# Substitutions in an antibody Fv against a DUF5405 family protein

How can a binder cover greasy side chains without stranding the charged ones beside them? That is the problem posed by this site on a DUF5405 family protein from Rahnella, where phenylalanine, methionine and isoleucine lie among lysines and aspartates. All structures and changes in binding described here are computed, and none is measured.

Target sequence: MRIEIDNKWVITSDKFQFILQEKGIAKSGKNEGEEVLKNASFHSKMDSLLRSLIMKEVRDSDVTSLREMDAKIDRVCMEISKTFTHLTAEQLSAEDA

Starting Fv: VH: EVQLQESGAELMKPGASVKISCKATGYTITNSNMEWIKQRPGHSLEWIGEILIFFGLAYYNEKVKGKVTFTADASSNTAYMQLSSLTSEDSAVYYCARADSDGEYWGQGTTLTVSS VL: DIELTQSPATLSVTPGDSVSLSCRASQSIDIYLHWYQQKSHESPRLLIKYASELLSGIPSRFSGSGSGTDFTLSINSVETEDFGVYFCQQTYDQPETFGGGTKLDIK

Here is the predicted structure of the unmutated complex.
């Protein structure tokens, strides 16, 4: 399973946990320019993963007020909702192939 | 206390469809994946697939493609597995299971008997 | 599909004996192997995850070892409650698969 949110976050899972990673681009070496997954965090519950994603987005942003923070959270939640819609469409296409 | 309670035993005819339920208590099913496992008498366990309930995404064993459908109802905290076009090969015990970092919880199993 | 071969198929022992059960994978599965116990007419019970990590509430006489393709479940001083069937499971790749099982019987 691989779920991408906002072309930045990747969610995978193993049997016992969800794994949240950040997409990056290899900056050197023979793999330069290729996708890498970094900053893995492990969560037993989806709500924990989503809270961590939201907090990482807020922490990494330049928000300077509670109003800006609220707007950032709303945008992240909207991107999660869009990803949910796209994943349903993609899964149906793959099953038809 | 996490518990998974499955629906009762089913006696079905070939060609019919059946829907097995798995009601969860002690946690919210959208927070975890749900797995479904088949065990025929005297055989090992067979992974049918899993549903990522938060996303509504299901992954099936290729052996059961087109036969099995996973769904879930968050309001009743219940997951479902539907089997279609039943044959005698579908006679088995069916388990739902939920794993997390602390362990794994299994339903008690639903016995399905398909006979003419 | 990744095939898991368990041996022996049946192991007959007297309570107090120590035993080892084998699970071999058809390709490397790193540490993504888990051990289950199933008693007659019961759901499987997870004993060990990630080859060697004993779950809370499982007696310390159970232990697991191995990585890659060869894995072992050990029971030090078998007790009467330990008789049943033991399965290994891999979750390295889908579809997840189980071994054929080892039946631990009283001698």
């Amino acid at each position: 399973m691989r779920i991408e949110i906002d072309n930045k976050w990747v969610i995978t899972s193993d049997k016992f946990q969800f794994i949240l990673q950040e997409k990056g681009i290899a900056k050197s070496g023979k793999n330069e320019g290729e996708e890498v997954l970094k900053n893995a965090s492990f969560h037993s519950k989806m709500d924990s993963l989503l809270r961590s994603l939201i907090m990482k987005e807020v922490r990494d942003s330049d928000v300077t007020s509670l109003r800006e923070m609220d707007a950032k959270i709303d945008r992240v939640c909207m991107e999660i909702s869009k990803t949910f819609t796209h994943l349903t469409a993609e899964q149906l296409s793959a099953e038809d192939a | 206390e996490v518990q998974l309670q499955e629906s009762g035993a089913e006696l079905m005819k070939p060609g019919a469809s059946v829907k097995i339920s798995c009601k969860a208590t002690g946690y919210t099913i959208t927070n975890s994946n749900m797995e479904w496992i088949k065990q025929r008498p005297g055989h090992s366990l067979e992974w049918i697939g899993e549903i990522l309930i938060f996303f509504g995404l299901a992954y099936y064993n290729e052996k059961v493609k087109g036969k099995v459908t996973f769904t879930a109802d968050a309001s009743s905290n219940t997951a479902y597995m539907q089997l279609s076009s039943l044959t005698s090969e579908d006679s088995a015990v069916y388990y739902c299971a939920r794993a997390d970092s602390d362990g794994e919880y299994w339903g008690q199993g639903t016995t399905l008997t398909v006979s003419s | 599909d990744i095939e898991l071969t368990q041996s022996p198929a049946t192991l007959s022992v007297t309570p107090g004996d120590s035993v080892s059960l084998s699970c071999r994978a058809s390709q490397s599965i790193d540490i993504y192997l888990h051990w289950y116990q199933q008693k007659s007419h019961e759901s499987p019970r997870l004993l060990i995850k990630y080859a060697s990590e004993l779950l809370s509430g499982i007696p310390s006489r159970f232990s697991g070892s191995g990585s890659g393709t060869d894995f072992t479940l050990s029971i030090n001083s078998v007790e009467t409650e330990d008789f049943g069937v033991y399965f290994c499971q891999q979750t390295y790749d889908q579809p997840e698969t189980f071994g054929g099982g080892t039946k631990l019987d009283i001698k």

HC and LC denote the binder's heavy and light chains, each numbered sequentially rather than by an antibody scheme. Each variant is compared with its parent, the best design up to that point.

At the start, HC CDR2 covers a hydrophobic patch around target Ile3, Met46 and Phe84. HC Asn31 meets the start of a target helix at Met46 and Asp47, while both chains surround a target loop carrying Lys15 and Phe16.

## Variant 1: HC Asn31 to Ser

The predicted change in binding for HC Asn31 to Ser is a decrease. In CDR1, the asparagine lies against target Lys45 and hydrogen-bonds to the Met46 backbone and to both backbone and side chain of Asp47. Serine may be too short to maintain this network, but the variant cannot be placed reliably, so its contacts are unknown. The parent stays.

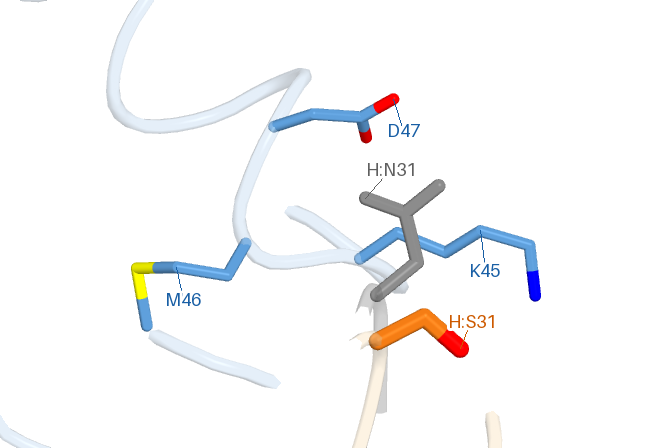
HC Asn31 to Ser near target Lys45, Met46 and Asp47, with the old side chain gray, the new one orange and target residues blue. In every panel, a dashed line is a polar contact in that particular model; only those that persist from model to model count as bonds in the text.

## Variant 2: HC Ser32 to Thr

With HC Ser32 to Thr, the modelled complex is about equally stable. This CDR1 serine only grazes target Phe18 and Ser44. Threonine reaches target Lys45, and HC Arg98 gains a hydrogen bond to the Ser44 backbone. However, HC Asn31 loses its Lys45 contact and a bond to Asp47, and HC Asn33 leaves Phe18. Gains and losses appear to cancel, and serine is retained.

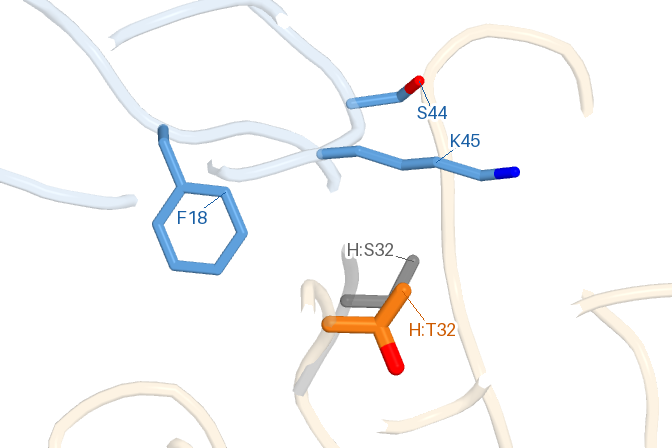
HC Ser32 to Thr with target Phe18, Ser44 and Lys45.

## Variant 3: HC Leu57 to Lys

The HC Leu57 to Lys variant has higher predicted affinity than its parent. Leucine in CDR2 touches target Ile3, Leu87 and Gln91, whereas lysine keeps only Ile3. Nearby, HC Leu52 gains target Ile3 and Met46, and HC Phe55 trades Leu87 for Ile11. No salt bridge appears, so the benefit may come from the loop settling differently, with lysine's methylenes still covering Ile3. This becomes the parent.

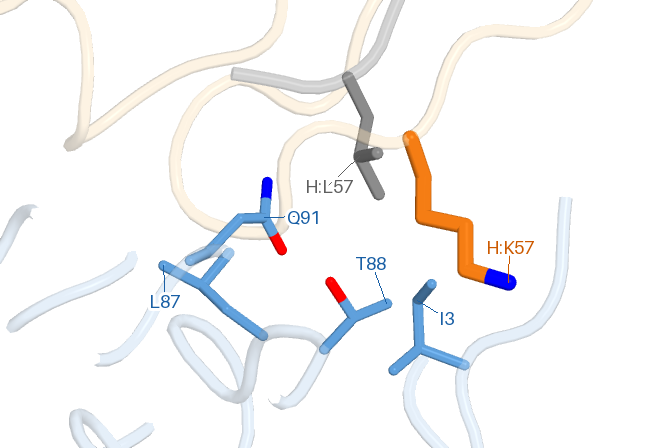
HC Leu57 to Lys with target Ile3, Leu87 and Gln91.

## Variant 4: HC Asn33 to Tyr

HC Asn33 to Tyr is expected to lose affinity. The CDR1 asparagine rests against target Phe18. Tyrosine keeps that contact, touches target Lys15 and hydrogen-bonds to its backbone. In CDR2, HC Phe55 regains target Leu87, but HC Phe54 loses Phe84. The ring may disturb the neighboring hydrophobic fit, and it is not kept.

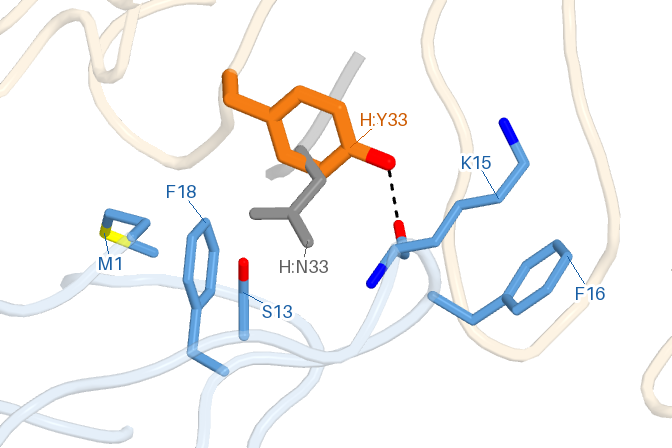
HC Asn33 to Tyr with target Lys15, Phe16 and Phe18.

## Variant 5: HC Phe55 to Leu and HC Ala99 to Leu

Predicted binding with HC Phe55 to Leu and HC Ala99 to Leu is far worse than the parent's. Phe55 covers target Ile3, Ile11, Met46 and Phe84, while Ala99 in CDR3 fits against Lys15 and Phe16. Lost aromatic surface or added crowding could be responsible, but no trustworthy arrangement emerges to distinguish them. Both substitutions are dropped.

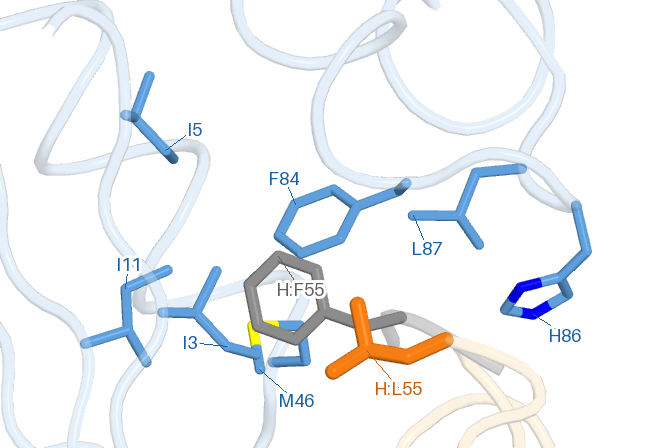
HC Phe55 to Leu with target Ile3, Ile11, Met46 and Phe84.

## Variant 6: HC Ser32 to Leu and LC Lys49 to Leu

For HC Ser32 to Leu with LC Lys49 to Leu, the computed change in binding is a large decrease. HC Leu32 reaches target Lys45, and the LC framework leucine touches Phe16 as lysine did. The binder moves, however: HC Asn33 gains a hydrogen bond to target Ser13, while HC Leu52 loses Ile3, Phe18 and Met46. Neither substitution can be singled out, and neither is kept.

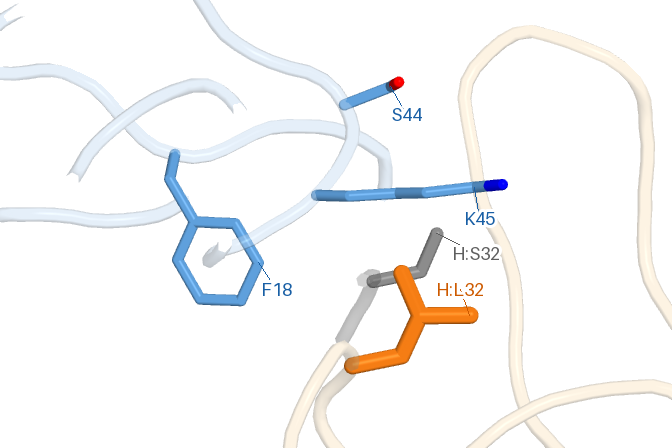
HC Ser32 to Leu with target Phe18, Ser44 and Lys45.

## Variant 7: HC Asn31 to Ser

Following HC Asn31 to Ser, now alongside HC Lys57, the complex is predicted to be less stable. Serine keeps the target Lys45 contact and the backbone-to-backbone bond with Met46. It loses a further bond to Met46 and every interaction with Asp47, suggesting that the amide's reach matters here. Asparagine stays.

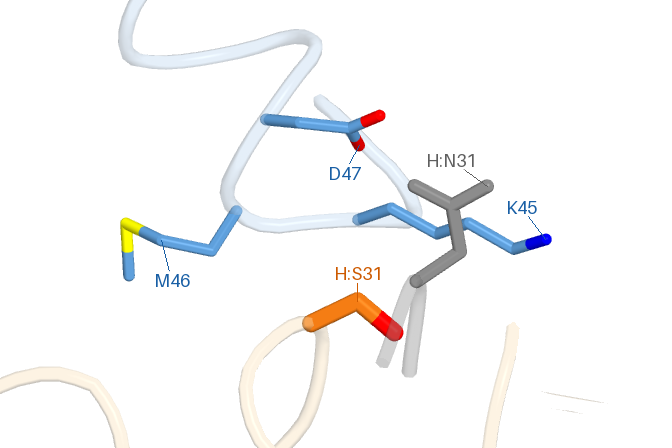
HC Asn31 to Ser beside target Lys45, Met46 and Asp47.

## Variant 8: HC Asn33 to Trp

Modelled affinity for HC Asn33 to Trp is lower than the parent's. The indole retains target Phe18, adds Met1 and hydrogen-bonds to Ser13. As with tyrosine, HC Phe55 gains target Leu87 and HC Phe54 loses Phe84. HC Leu52 also loses Ile3, and HC Asn31 a bond to Met46. Both rings seem to make contacts at their neighbors' expense, and the parent is unchanged.

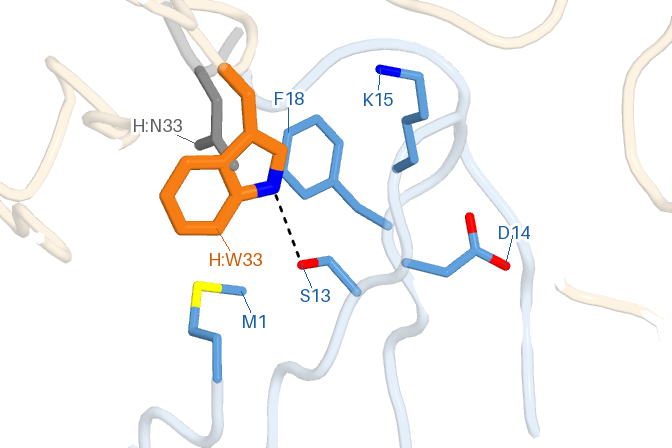
HC Asn33 to Trp with target Met1, Ser13 and Phe18, the old binder overlaid on the new pose.

## Variant 9: HC Tyr59 to Phe and HC Gly103 to Ile

Together, HC Tyr59 to Phe and HC Gly103 to Ile are expected to lose much affinity. Phenylalanine preserves the CDR2 contact with target Met1. The CDR3 glycine brushes target Phe16, but isoleucine finds no lasting partner. The binder repositions, gaining a bond from LC Tyr36 to Lys15 while HC Leu52 loses Ile3 and HC Phe55 loses Phe84. Replacing glycine could strain the loop, although that substitution is not isolated. Both are discarded.

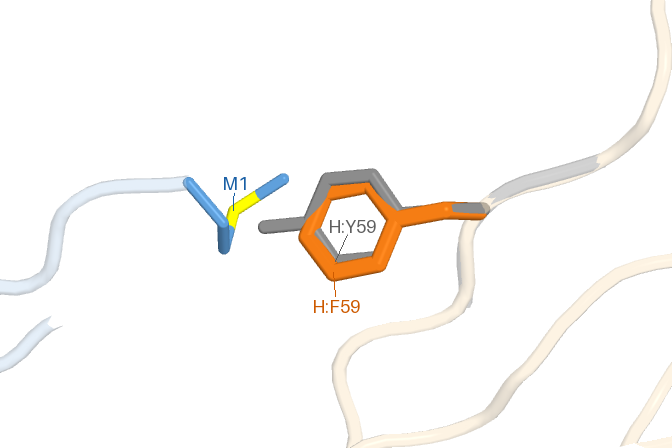
HC Tyr59 to Phe with target Met1, the old binder overlaid on the new pose.

## Variant 10: HC Ser101 to Leu

Computed binding after HC Ser101 to Leu is worse than the parent's. Both CDR3 residues pair their backbone with that of target Phe16, and leucine adds contacts with Phe16, Gln17 and Ser44. Meanwhile, HC Leu52 loses target Ile3, Phe18 and Met46. Bulk in this partly polar spot may lever CDR2 away. Serine remains.

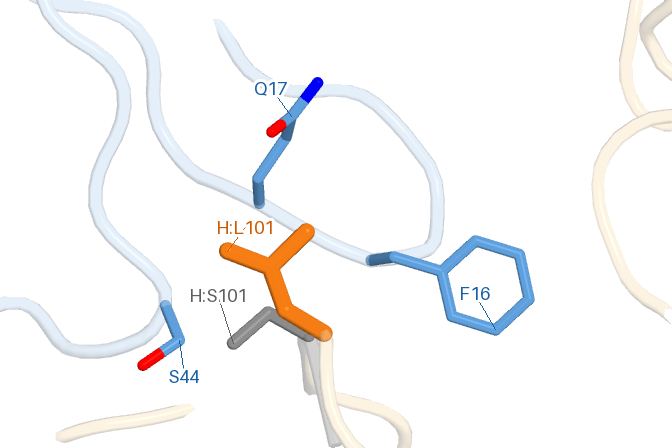
HC Ser101 to Leu with target Phe16, Gln17 and Ser44, the old binder overlaid on the new pose.

## Variant 11: HC Asn31 to Trp

HC Asn31 to Trp brings a predicted decrease in binding. Tryptophan lies across target Lys45, Met46 and Asp47, but of asparagine's hydrogen bonds only the backbone pairing with Met46 survives. The binder is displaced, with HC Asn33 losing Phe18 and HC Leu52 losing Ile3 and Phe18. Extra surface apparently cannot replace the polar bonds, so asparagine stays.

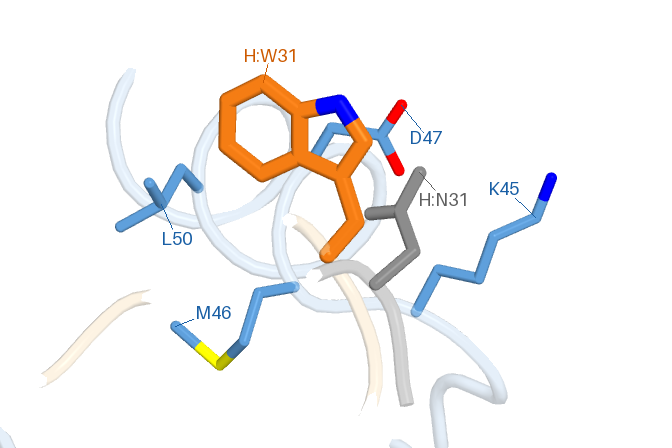
HC Asn31 to Trp with target Lys45, Met46, Asp47 and Leu50.

## Variant 12: HC Glu50 to Phe

After HC Glu50 to Phe, the modelled complex is less stable. The CDR2 glutamate only skims target Met1, and phenylalanine makes no consistent contact. LC Tyr36 gains a bond to target Lys15, but HC Leu52 loses Ile3 and Met46. The effect is probably indirect, through loop shape or charge. The parent stands.

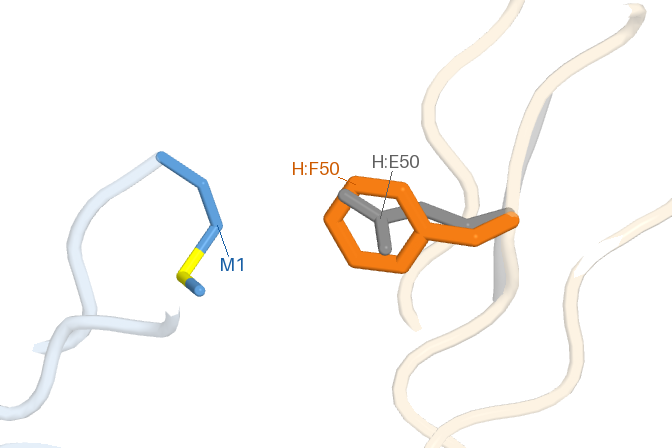
HC Glu50 to Phe with target Met1, the old binder overlaid on the new pose.

## Variant 13: HC Leu52 to Val

The HC Leu52 to Val variant shows higher predicted affinity. Leucine in CDR2 touches target Met1, Ile3, Phe18 and Met46. Valine keeps only Met1, and HC Asn31 loses one bond to the Met46 backbone. These contacts do not explain the gain, and they caution against blaming earlier losses solely on Leu52 losing its partners. Valine is carried forward.

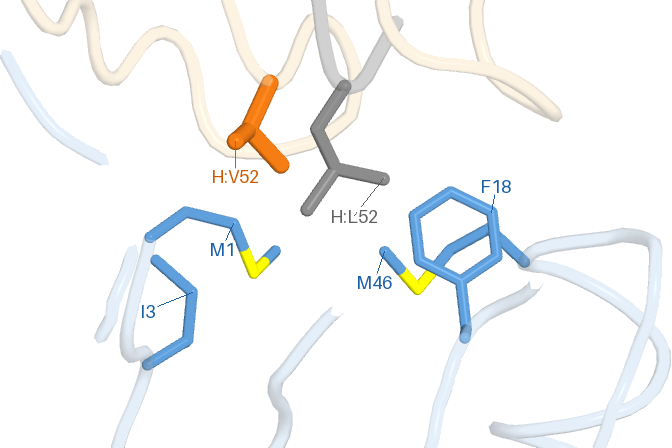
HC Leu52 to Val with target Met1, Ile3, Phe18 and Met46.

## Variant 14: HC Glu104 to Trp

HC Glu104 to Trp is predicted to lose affinity. The CDR3 glutamate forms a salt bridge with target Lys15. Tryptophan instead bonds to the Lys15 backbone and covers Lys15 and Phe16, both of which HC Ala99 loses. HC Glu50 picks up a salt bridge to Lys15, and LC Tyr50 and Thr91 bond to target Gln17 and the Asp14 backbone, respectively. The original charge pair and close fit seem preferable, and glutamate is retained.

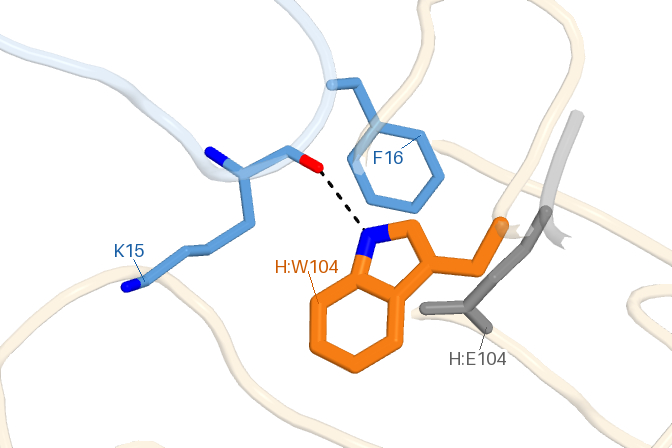
HC Glu104 to Trp with target Lys15 and Phe16.

## Variant 15: HC Ser32 to Tyr and HC Val52 to Asn

Predicted binding with HC Ser32 to Tyr and HC Val52 to Asn is better than the parent's. Where serine grazed target Phe18, tyrosine lies against Lys45, whose long aliphatic stem can suit a ring. Position 52 exchanges target Met1 for Ile3, and HC Phe55 loses Ile11. Threonine and leucine at position 32 also reached Lys45, so that contact alone does not account for the gain. The pair enters the parent, with the individual contributions unresolved.

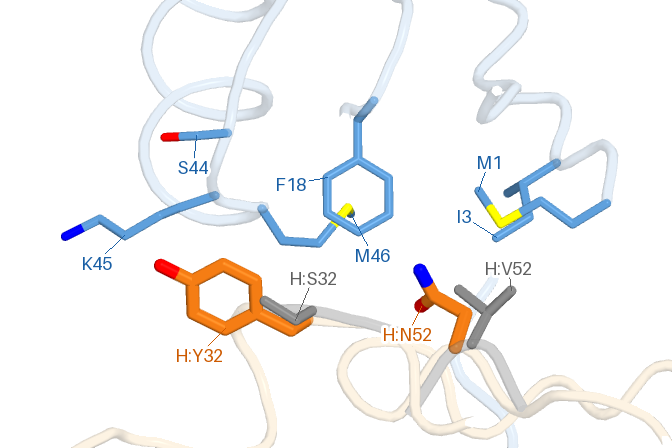
HC Ser32 to Tyr and HC Val52 to Asn with target Met1, Ile3, Phe18 and Lys45.

## Variant 16: HC Phe55 to Leu and HC Gly56 to Asp

The computed change in binding for HC Phe55 to Leu with HC Gly56 to Asp is a large decrease. Leucine keeps target Ile3, Met46 and Phe84 but loses Ile80, Thr83 and the backbone bond to Thr85. Glycine brushes target Thr85 and Leu87, whereas aspartate finds no stable contact. HC Lys57 also loses Thr83, and LC Tyr50 its packing against Asp14. An underfilled patch, a strained turn or both could be responsible. Neither substitution is kept.

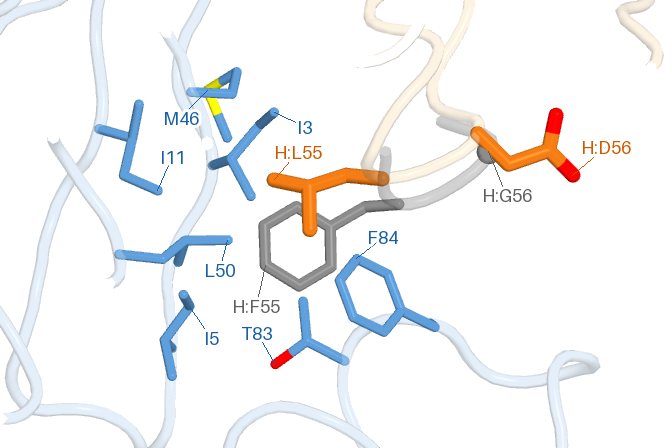
HC Phe55 to Leu and HC Gly56 to Asp with target Ile3, Met46, Thr83 and Phe84.

## Variant 17: HC Asn31 to Ser

Following HC Asn31 to Ser, now beside HC Tyr32, the predicted complex is about equally stable. Serine loses the bond to the target Asp47 backbone but keeps Lys45, the Met46 backbone pairing and, this time, a bond to the Asp47 side chain. That surviving bond may explain why this parent tolerates it. With no clear gain, asparagine stays.

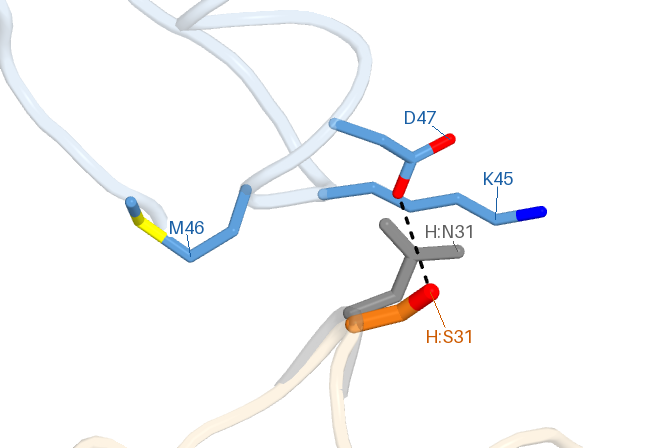
HC Asn31 to Ser next to target Lys45, Met46 and Asp47.

## Variant 18: LC His34 to Val

Modelled affinity for LC His34 to Val is similar to the parent's. Both residues touch target Phe16 from LC CDR1, suggesting that this contact does not require the imidazole. Histidine is retained.

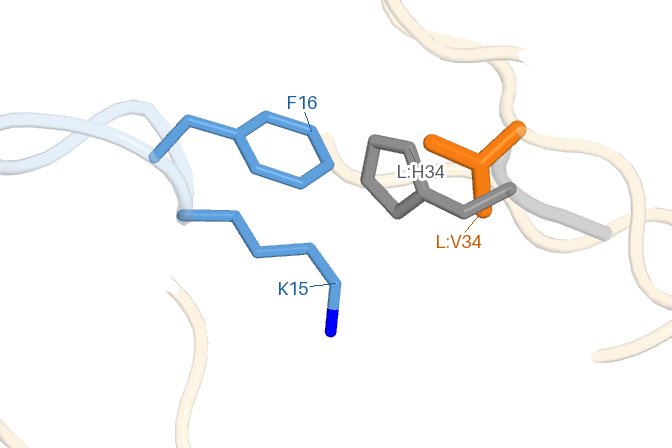
LC His34 to Val with target Lys15 and Phe16.

## The resulting design

The best design is variant 15, carrying HC Ser32 to Tyr, HC Leu52 to Asn (by way of valine) and HC Leu57 to Lys. Its predicted binding is far better than that of the starting Fv, and its interface is modelled with confidence.

Final Fv: VH: EVQLQESGAELMKPGASVKISCKATGYTITNYNMEWIKQRPGHSLEWIGEINIFFGKAYYNEKVKGKVTFTADASSNTAYMQLSSLTSEDSAVYYCARADSDGEYWGQGTTLTVSS VL: DIELTQSPATLSVTPGDSVSLSCRASQSIDIYLHWYQQKSHESPRLLIKYASELLSGIPSRFSGSGSGTDFTLSINSVETEDFGVYFCQQTYDQPETFGGGTKLDIK

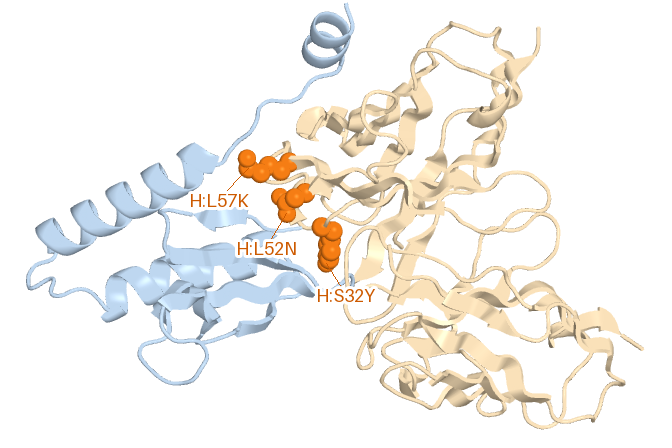
The final complex, with the target pale blue, the binder pale orange and side chains that differ from the start as orange spheres.

## What the predictions favor against this target

The hydrophobic patch around target Ile3, Met46, Leu50, Ile80 and Phe84 is covered by HC Phe54 and Phe55, followed by the flexible Gly56. The predictions favor preserving this arrangement, although Phe55 and Gly56 are changed only in paired substitutions and Phe54 is untested. Its rim need not be greasy: lysine is preferred over leucine at HC 57, and valine over leucine at HC 52. Asparagine at HC 52 does better still when paired with HC Tyr32.

At target Met46 and Asp47, the predictions favor a compact hydrogen-bonding residue at HC 31, most dependably asparagine. Target Lys15 is matched by the carboxylates of HC Glu35 and Glu104. Target Phe16 is enclosed by HC Ala99 and LC His34, Leu46, Lys49 and Tyr50, with its backbone paired to HC Ser101. Valine serves about as well at LC 34.

The substitutions to avoid are large rings at HC 31, 33, 50 and 104, and leucine at HC 101. Most of these add local contacts yet weaken predicted binding, so a side chain is best judged by what it does to the whole interface.